A glutamate stands on a helical face of our target, a NIPSNAP family protein from Microbacterium, with leucine and phenylalanine to one side and arginines to the other. Facing it is an antibody Fv.

Here is the target: MITVHLRYEIDPEQLDAFTEYGREWIRLVTKLGGTHHGYFLPSEGDSDEAFALFTFPSLAEYEAYRSASMVDPECLAAFELARRTRCIRRYERRFLTPLFS

And here is the starting binder: VH: DVQLQESGPSLVKPSQTLSLTCSVTGDSITNYISSWIRKFPGNRLEYMGFVAFEGVTFYNPSLKSRISITRDTSKNQYYLDLNSVTTEDTATYYCANGLLEYWGQGTLVTVSA VL: DIVLTQSPATLSVTPGNSVSLSCRASQSVYTNLHWYQQKSHESPRLLIKYASKLESGIPSRFSGSGSGTDFTLSINSVETEDFGMYFCQQLKSLPFTFGGGTKLEIK

Every structure and every effect on binding you will hear about is a computer's prediction, never a measurement. H: and L: mark the binder's heavy and light chains, each numbered sequentially, and residues without a prefix are the target's. Our glutamate is Glu80.

We begin with H:p.Ile33Val in CDR-H1, where the isoleucine packs against Leu76 and Glu80, and its backbone hydrogen-bonds to Glu80. With this edit, the binder is predicted to grip the target better, so it becomes the current lead. Valine keeps Leu76 and the backbone bond but stops packing on Glu80. H:Phe53 gains Leu76 and H:Val56 gains Met70, while H:Gly98 loses its bond to Glu80. Perhaps CDR-H2 now settles more snugly on the hydrophobic patch.

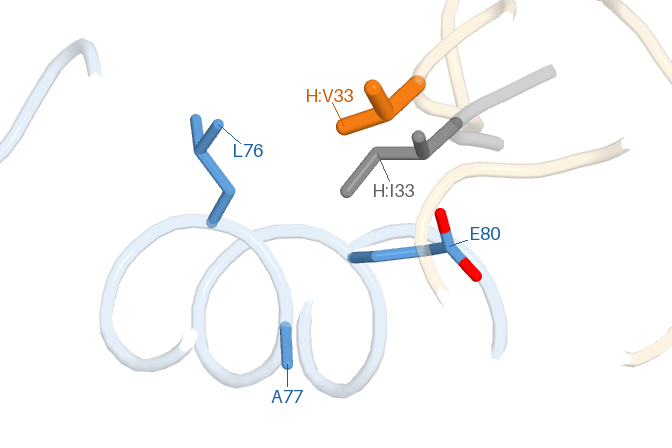
H:p.Ile33Val beside Leu76, Ala77 and Glu80, with the old side chain gray, the new one orange and target residues blue. These views use one predicted model apiece and draw its polar contacts as dashes; some don't hold up in repeat predictions, and the text doesn't count them.

The next step combines H:p.Thr30Glu, H:p.Ala52Gly, H:p.Phe58Tyr and L:p.Tyr30Ser. H:Thr30 bonds to Arg83 through its backbone, H:Ala52 grazes Leu76, and the others make no lasting contact. Were the binder to take these on, we would expect improved binding, and all four are carried forward. H:Glu30 keeps the backbone bond, and the other new residues stay clear of the target. Elsewhere, H:Glu54 forms a salt bridge with Arg66, H:Phe50 reaches Val71, H:Gly98 regains Glu80 and L:Leu94 leaves Pro73. The benefit looks indirect, and no single edit can claim it.

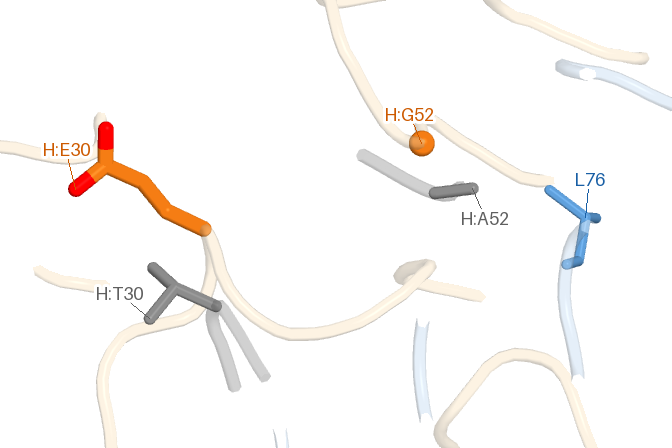
H:p.Thr30Glu and H:p.Ala52Gly, shown with Leu76.

Now take H:p.Tyr32Met, H:p.Gly98Asn, H:p.Leu99Trp and L:p.Leu94Lys. H:Tyr32 brushes Glu80 and Arg84, H:Gly98 bonds to Glu80, H:Leu99 rests on Ala77, and L:Leu94 on Val71. These substitutions sharply reduce predicted affinity, and we leave them behind. No reliable pose emerges. Extra bulk in CDR-H3 may crowd the helix, or lysine may sit poorly against a valine.

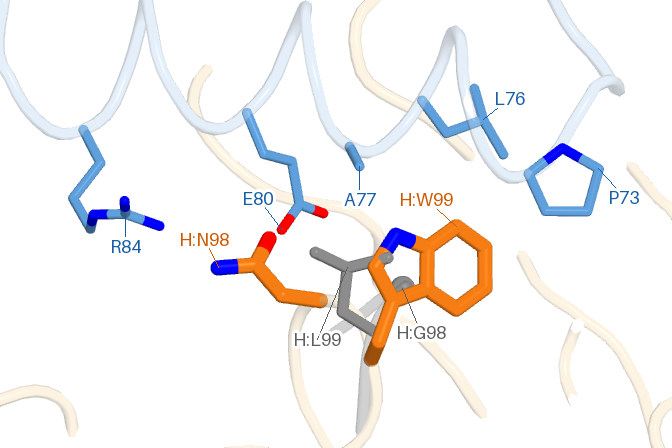
H:p.Leu99Trp and H:p.Gly98Asn laid onto the earlier pose, near Pro73, Leu76, Ala77, Glu80 and Arg84.

Then come H:p.Tyr32Gly, H:p.Phe50Trp, H:p.Thr57Ser and L:p.Tyr50Arg. H:Phe50 lies against Val71 and Leu76, while the lighter touches are H:Tyr32 on Glu80 and Arg84, H:Thr57 on Val71, and L:Tyr50 on Ala77. The prediction: a far worse binder, which we drop. Its placement on the target is uncertain. Tryptophan might overfill the space by Leu76, and glycine might loosen CDR-H1, but we cannot separate the causes.

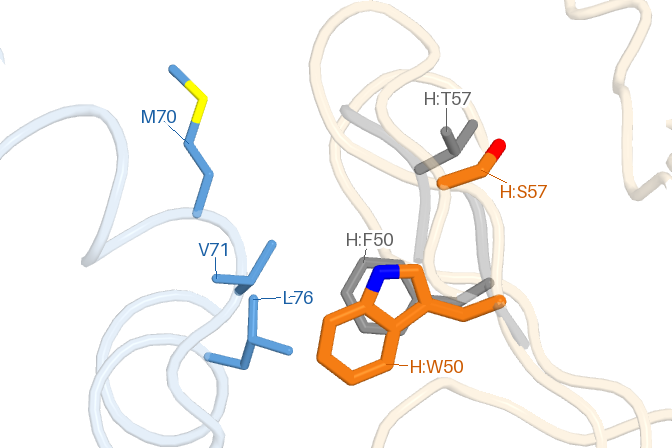
H:p.Phe50Trp and H:p.Thr57Ser, with Met70, Val71 and Leu76.

Over in CDR-L3, L:p.Ser93Lys replaces a serine that just skims Pro73. Assuming the binder acquires it, the modelled complex will be about as stable as before, so the current lead stands. Lysine skims the same proline and finds no acidic partner, which probably explains the indifference.

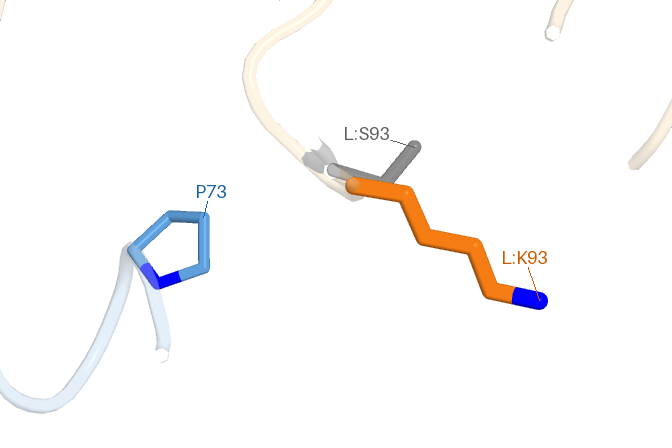
L:p.Ser93Lys next to Pro73.

H:p.Tyr32Phe removes only a hydroxyl, from the ring that brushes Glu80 and Arg84. Our model estimates that this diminishes binding, and we keep tyrosine. Phenylalanine packs on Glu80 but no longer touches Arg84, and H:Asn97 loses its hydrogen bond to Glu80. A polar tip plausibly suits these charged surroundings better than a bare ring does.

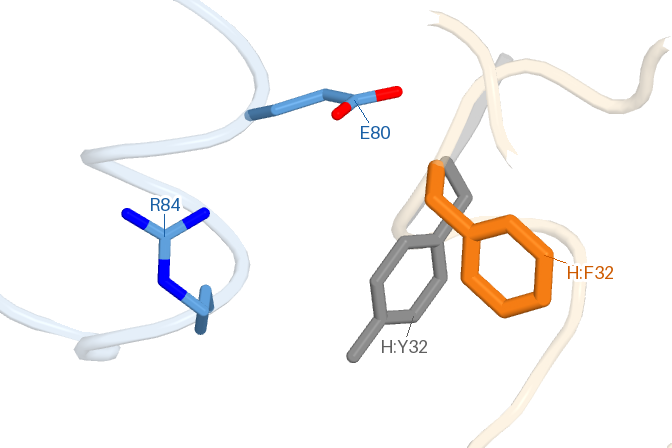
H:p.Tyr32Phe with Glu80 and Arg84.

L:p.Ser52Thr changes a CDR-L2 residue with no persistent target contact. With it, the binder is expected to hold on about as well, and the current lead is unchanged. Threonine makes no contact either, so its extra methyl presumably has nothing to press against.

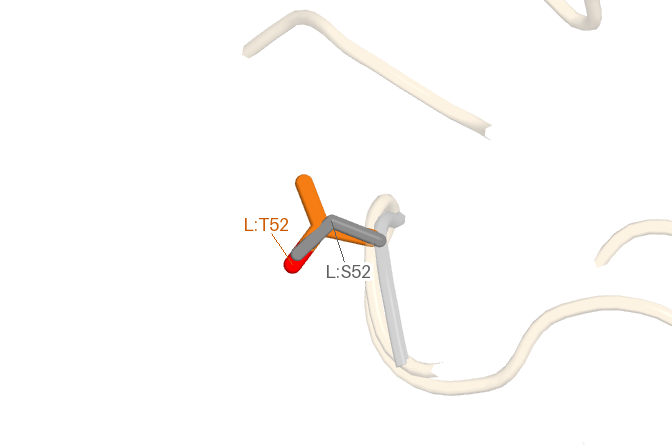
L:p.Ser52Thr, with no target residue near enough to draw.

In CDR-H3, H:p.Leu99Val shortens the side chain resting on Ala77. Were the binder to adopt it, the predicted result would be essentially no change, and leucine stays. Valine still covers Ala77, and the like charges of H:Glu101 and Glu80 move apart with no evident reward. A modest aliphatic group seems sufficient over this small alanine.

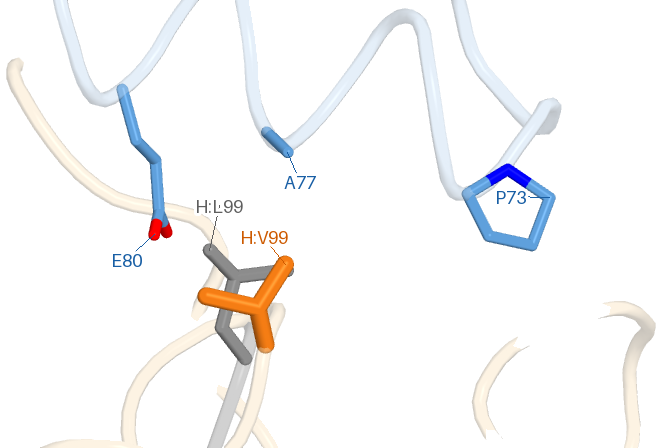
H:p.Leu99Val with Pro73, Ala77 and Glu80.

H:p.Val33Phe puts a ring where valine packs on Leu76 and bonds through its backbone to Glu80. The substitution is about neutral for predicted affinity and is not kept. Phenylalanine retains both interactions and adds packing on Glu80, but H:Asn97 and H:Gly98 lose their bonds to it. Gains and losses may cancel. Since a ring fits here, size alone cannot explain valine's earlier edge over isoleucine.

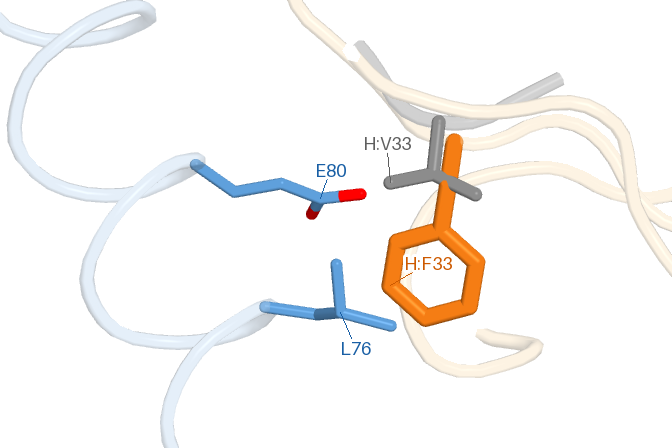
H:p.Val33Phe with Leu76 and Glu80.

L:p.Lys92Arg exchanges one positive side chain for another, at a position that grazes Pro73. The computed verdict: much the same binding, so we stay with lysine. Arginine also reaches Glu74, but lightly and without a salt bridge, probably too little to matter.

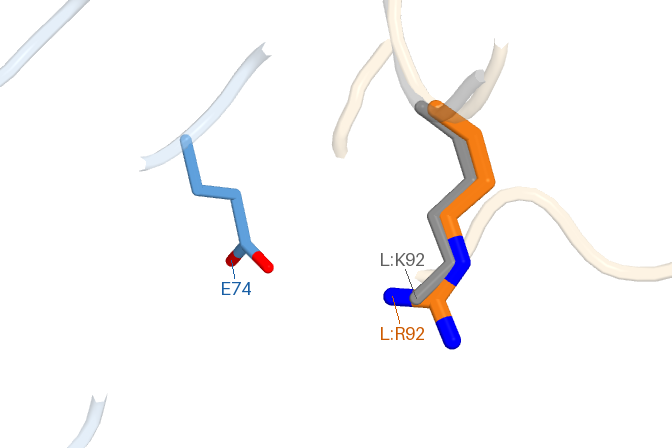
L:p.Lys92Arg near Glu74.

Consider H:p.Asn31Asp, H:p.Leu99Tyr, L:p.Lys92Tyr and L:p.Leu94Pro together. H:Asn31 packs against Arg83, H:Leu99 against Ala77 and L:Leu94 against Val71, with L:Lys92 at the edge of Pro73. Assuming the binder acquires them all, the complex is predicted to be far less stable, and none is retained. There is no trustworthy pose to inspect. As in the tryptophan set, an aromatic replaces H:Leu99 and L:Leu94 is lost, so both changes are suspects, though neither is isolated.

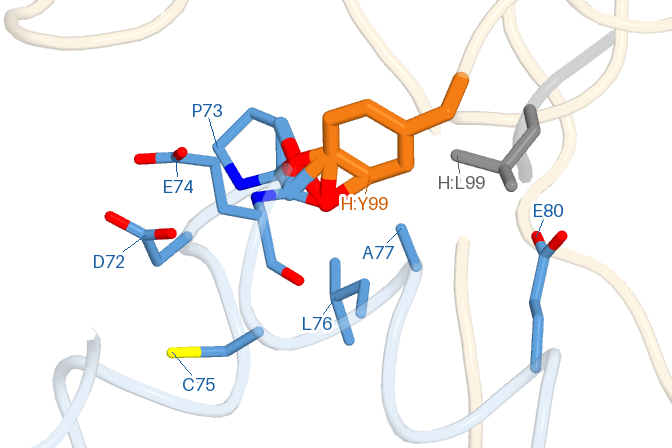
H:p.Leu99Tyr with target residues including Pro73, Leu76, Ala77 and Glu80.

H:p.Phe53Ala removes the CDR-H2 ring that lies across Leu76, Phe79, Glu80 and Arg83. Our model estimates that binding weakens, so the ring stays. Alanine merely grazes Met70. H:Asn31 leaves Arg83, H:Glu54 leaves Met70, and H:Val33 loses its bond to Glu80. H:Asp27 and H:Tyr32 pick up Arg83, and H:Leu99 reaches Leu76, but that apparently cannot replace a broad nonpolar surface.

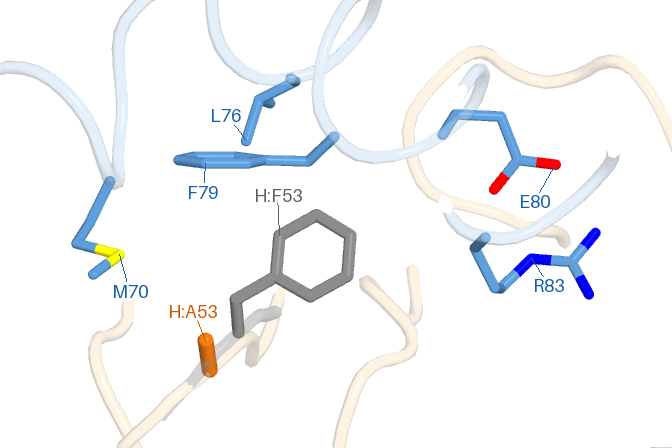
H:p.Phe53Ala with Met70, Leu76, Phe79, Glu80 and Arg83.

H:p.Phe53Asp swaps that same ring, bordered by Glu80 and Arg83, for a negative charge. With this edit, the predicted grip is worse, and the current lead holds. Aspartate only brushes Met70, and the new salt bridge to Arg83 comes from H:Asp27 instead. H:Val33 and H:Asn97 both lose their bonds to Glu80. Alanine and aspartate suffer alike, which points to the missing ring more than to the charge.

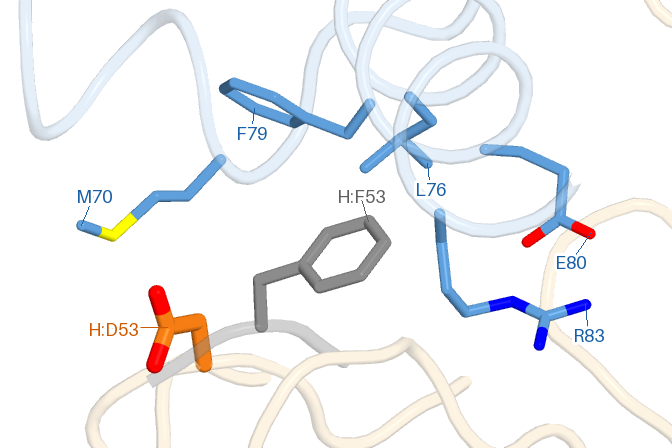
H:p.Phe53Asp with Met70, Leu76, Phe79, Glu80 and Arg83.

Back in CDR-L3, L:p.Leu91Ala trims a leucine in glancing contact with Pro73. Were the binder to take it on, we would expect no real change in binding, and we keep leucine. Alanine preserves that faint contact, suggesting the longer side chain does little at the interface.

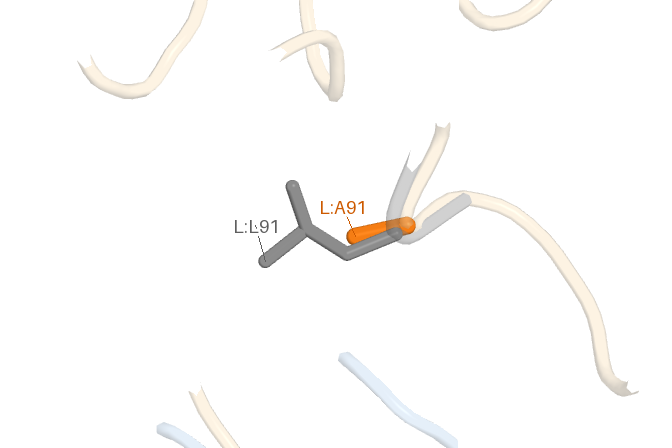
L:p.Leu91Ala, with no target residue within drawing range.

Another step brings H:p.Phe53Leu, H:p.Gly98Arg, H:p.Leu99Val and L:p.Lys92Glu. The old residues supply, respectively, the ring across Leu76, Phe79, Glu80 and Arg83, a backbone bond to Glu80, packing on Ala77, and a light touch on Pro73. These substitutions greatly reduce predicted affinity and are discarded. The binder finds no dependable position. Valine was tolerated alone, so suspicion falls on the lost ring, the bulky replacement for glycine, or the charge reversal near Glu74.

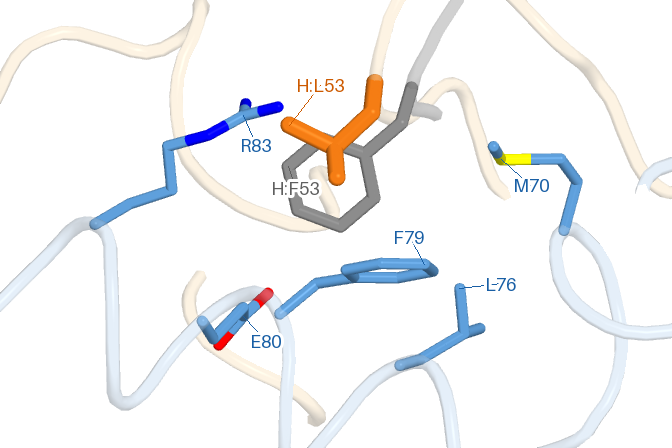
H:p.Phe53Leu laid onto the earlier pose, with Met70, Leu76, Phe79, Glu80 and Arg83.

H:p.Ser34Asn alters the neighbour of H:Val33, a serine with no regular target contact. The prediction: a better binder, which becomes the current lead. Asparagine stays off the target too. H:Leu99 extends onto Leu76 and H:Glu101 moves away from Glu80, while H:Asn97 and H:Gly98 give up their bonds to that glutamate. CDR-H3 may be reseating, though the contacts do not fully explain the gain.

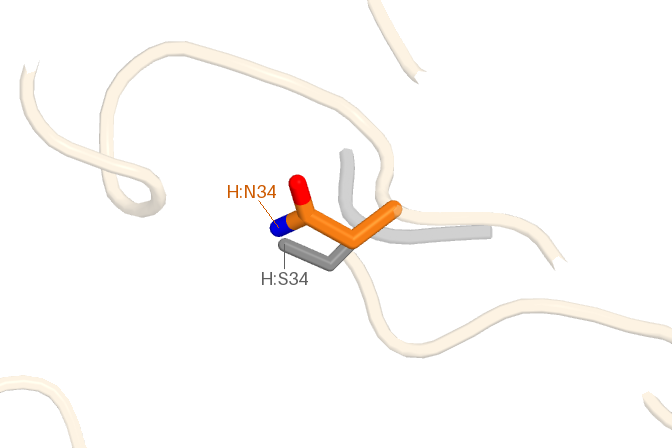
H:p.Ser34Asn, with no target residue close enough to show.

That design is the best overall, with a confidently modelled interface and far better predicted binding than the start. It carries H:p.Thr30Glu, H:p.Ile33Val, H:p.Ser34Asn, H:p.Ala52Gly, H:p.Phe58Tyr and L:p.Tyr30Ser.

Here is its sequence: VH: DVQLQESGPSLVKPSQTLSLTCSVTGDSIENYVNSWIRKFPGNRLEYMGFVGFEGVTYYNPSLKSRISITRDTSKNQYYLDLNSVTTEDTATYYCANGLLEYWGQGTLVTVSA VL: DIVLTQSPATLSVTPGNSVSLSCRASQSVSTNLHWYQQKSHESPRLLIKYASKLESGIPSRFSGSGSGTDFTLSINSVETEDFGMYFCQQLKSLPFTFGGGTKLEIK

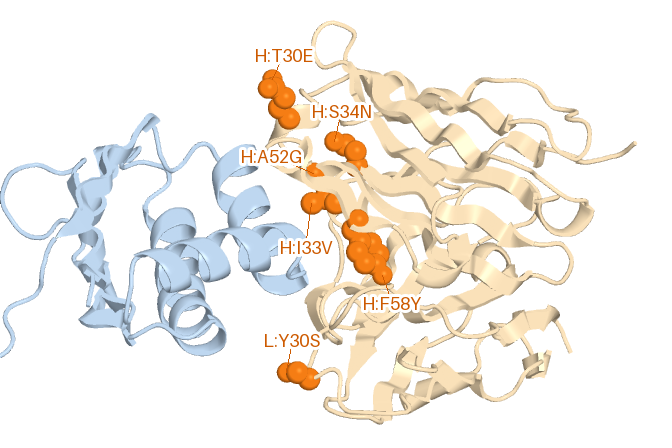
The final complex, with the target pale blue, the binder pale orange and side chains that differ from the start as orange spheres.

So what does this target want? The predictions favor nonpolar cover centred on Leu76. The clearest case is the aromatic H:Phe53, which also spans Phe79, Glu80 and Arg83. H:Val33, H:Phe50 and an aliphatic residue at H:99 surround it, while H:Val56, L:Leu94 and L:Phe96 extend the cover over Met70, Val71 and Pro73.

Glu80 keeps a backbone bond from H:Val33, whereas its bonds from CDR-H3 appear dispensable. Around the rim, the favored design meets arginines with polar partners: H:Glu54 at Arg66, H:Glu30 and H:Asn31 at Arg83, and H:Glu101, H:Tyr102 and H:Tyr32 at Arg84. At H:32, tyrosine is preferred to phenylalanine.

The predictions argue against small or acidic residues at H:53 and, more tentatively, since these came only in groups, against bulk at H:98, aromatics at H:99 and replacing L:Leu94. They offer little for single edits along the light chain's fringe, and they favor looking just behind the contacts, at positions such as H:34.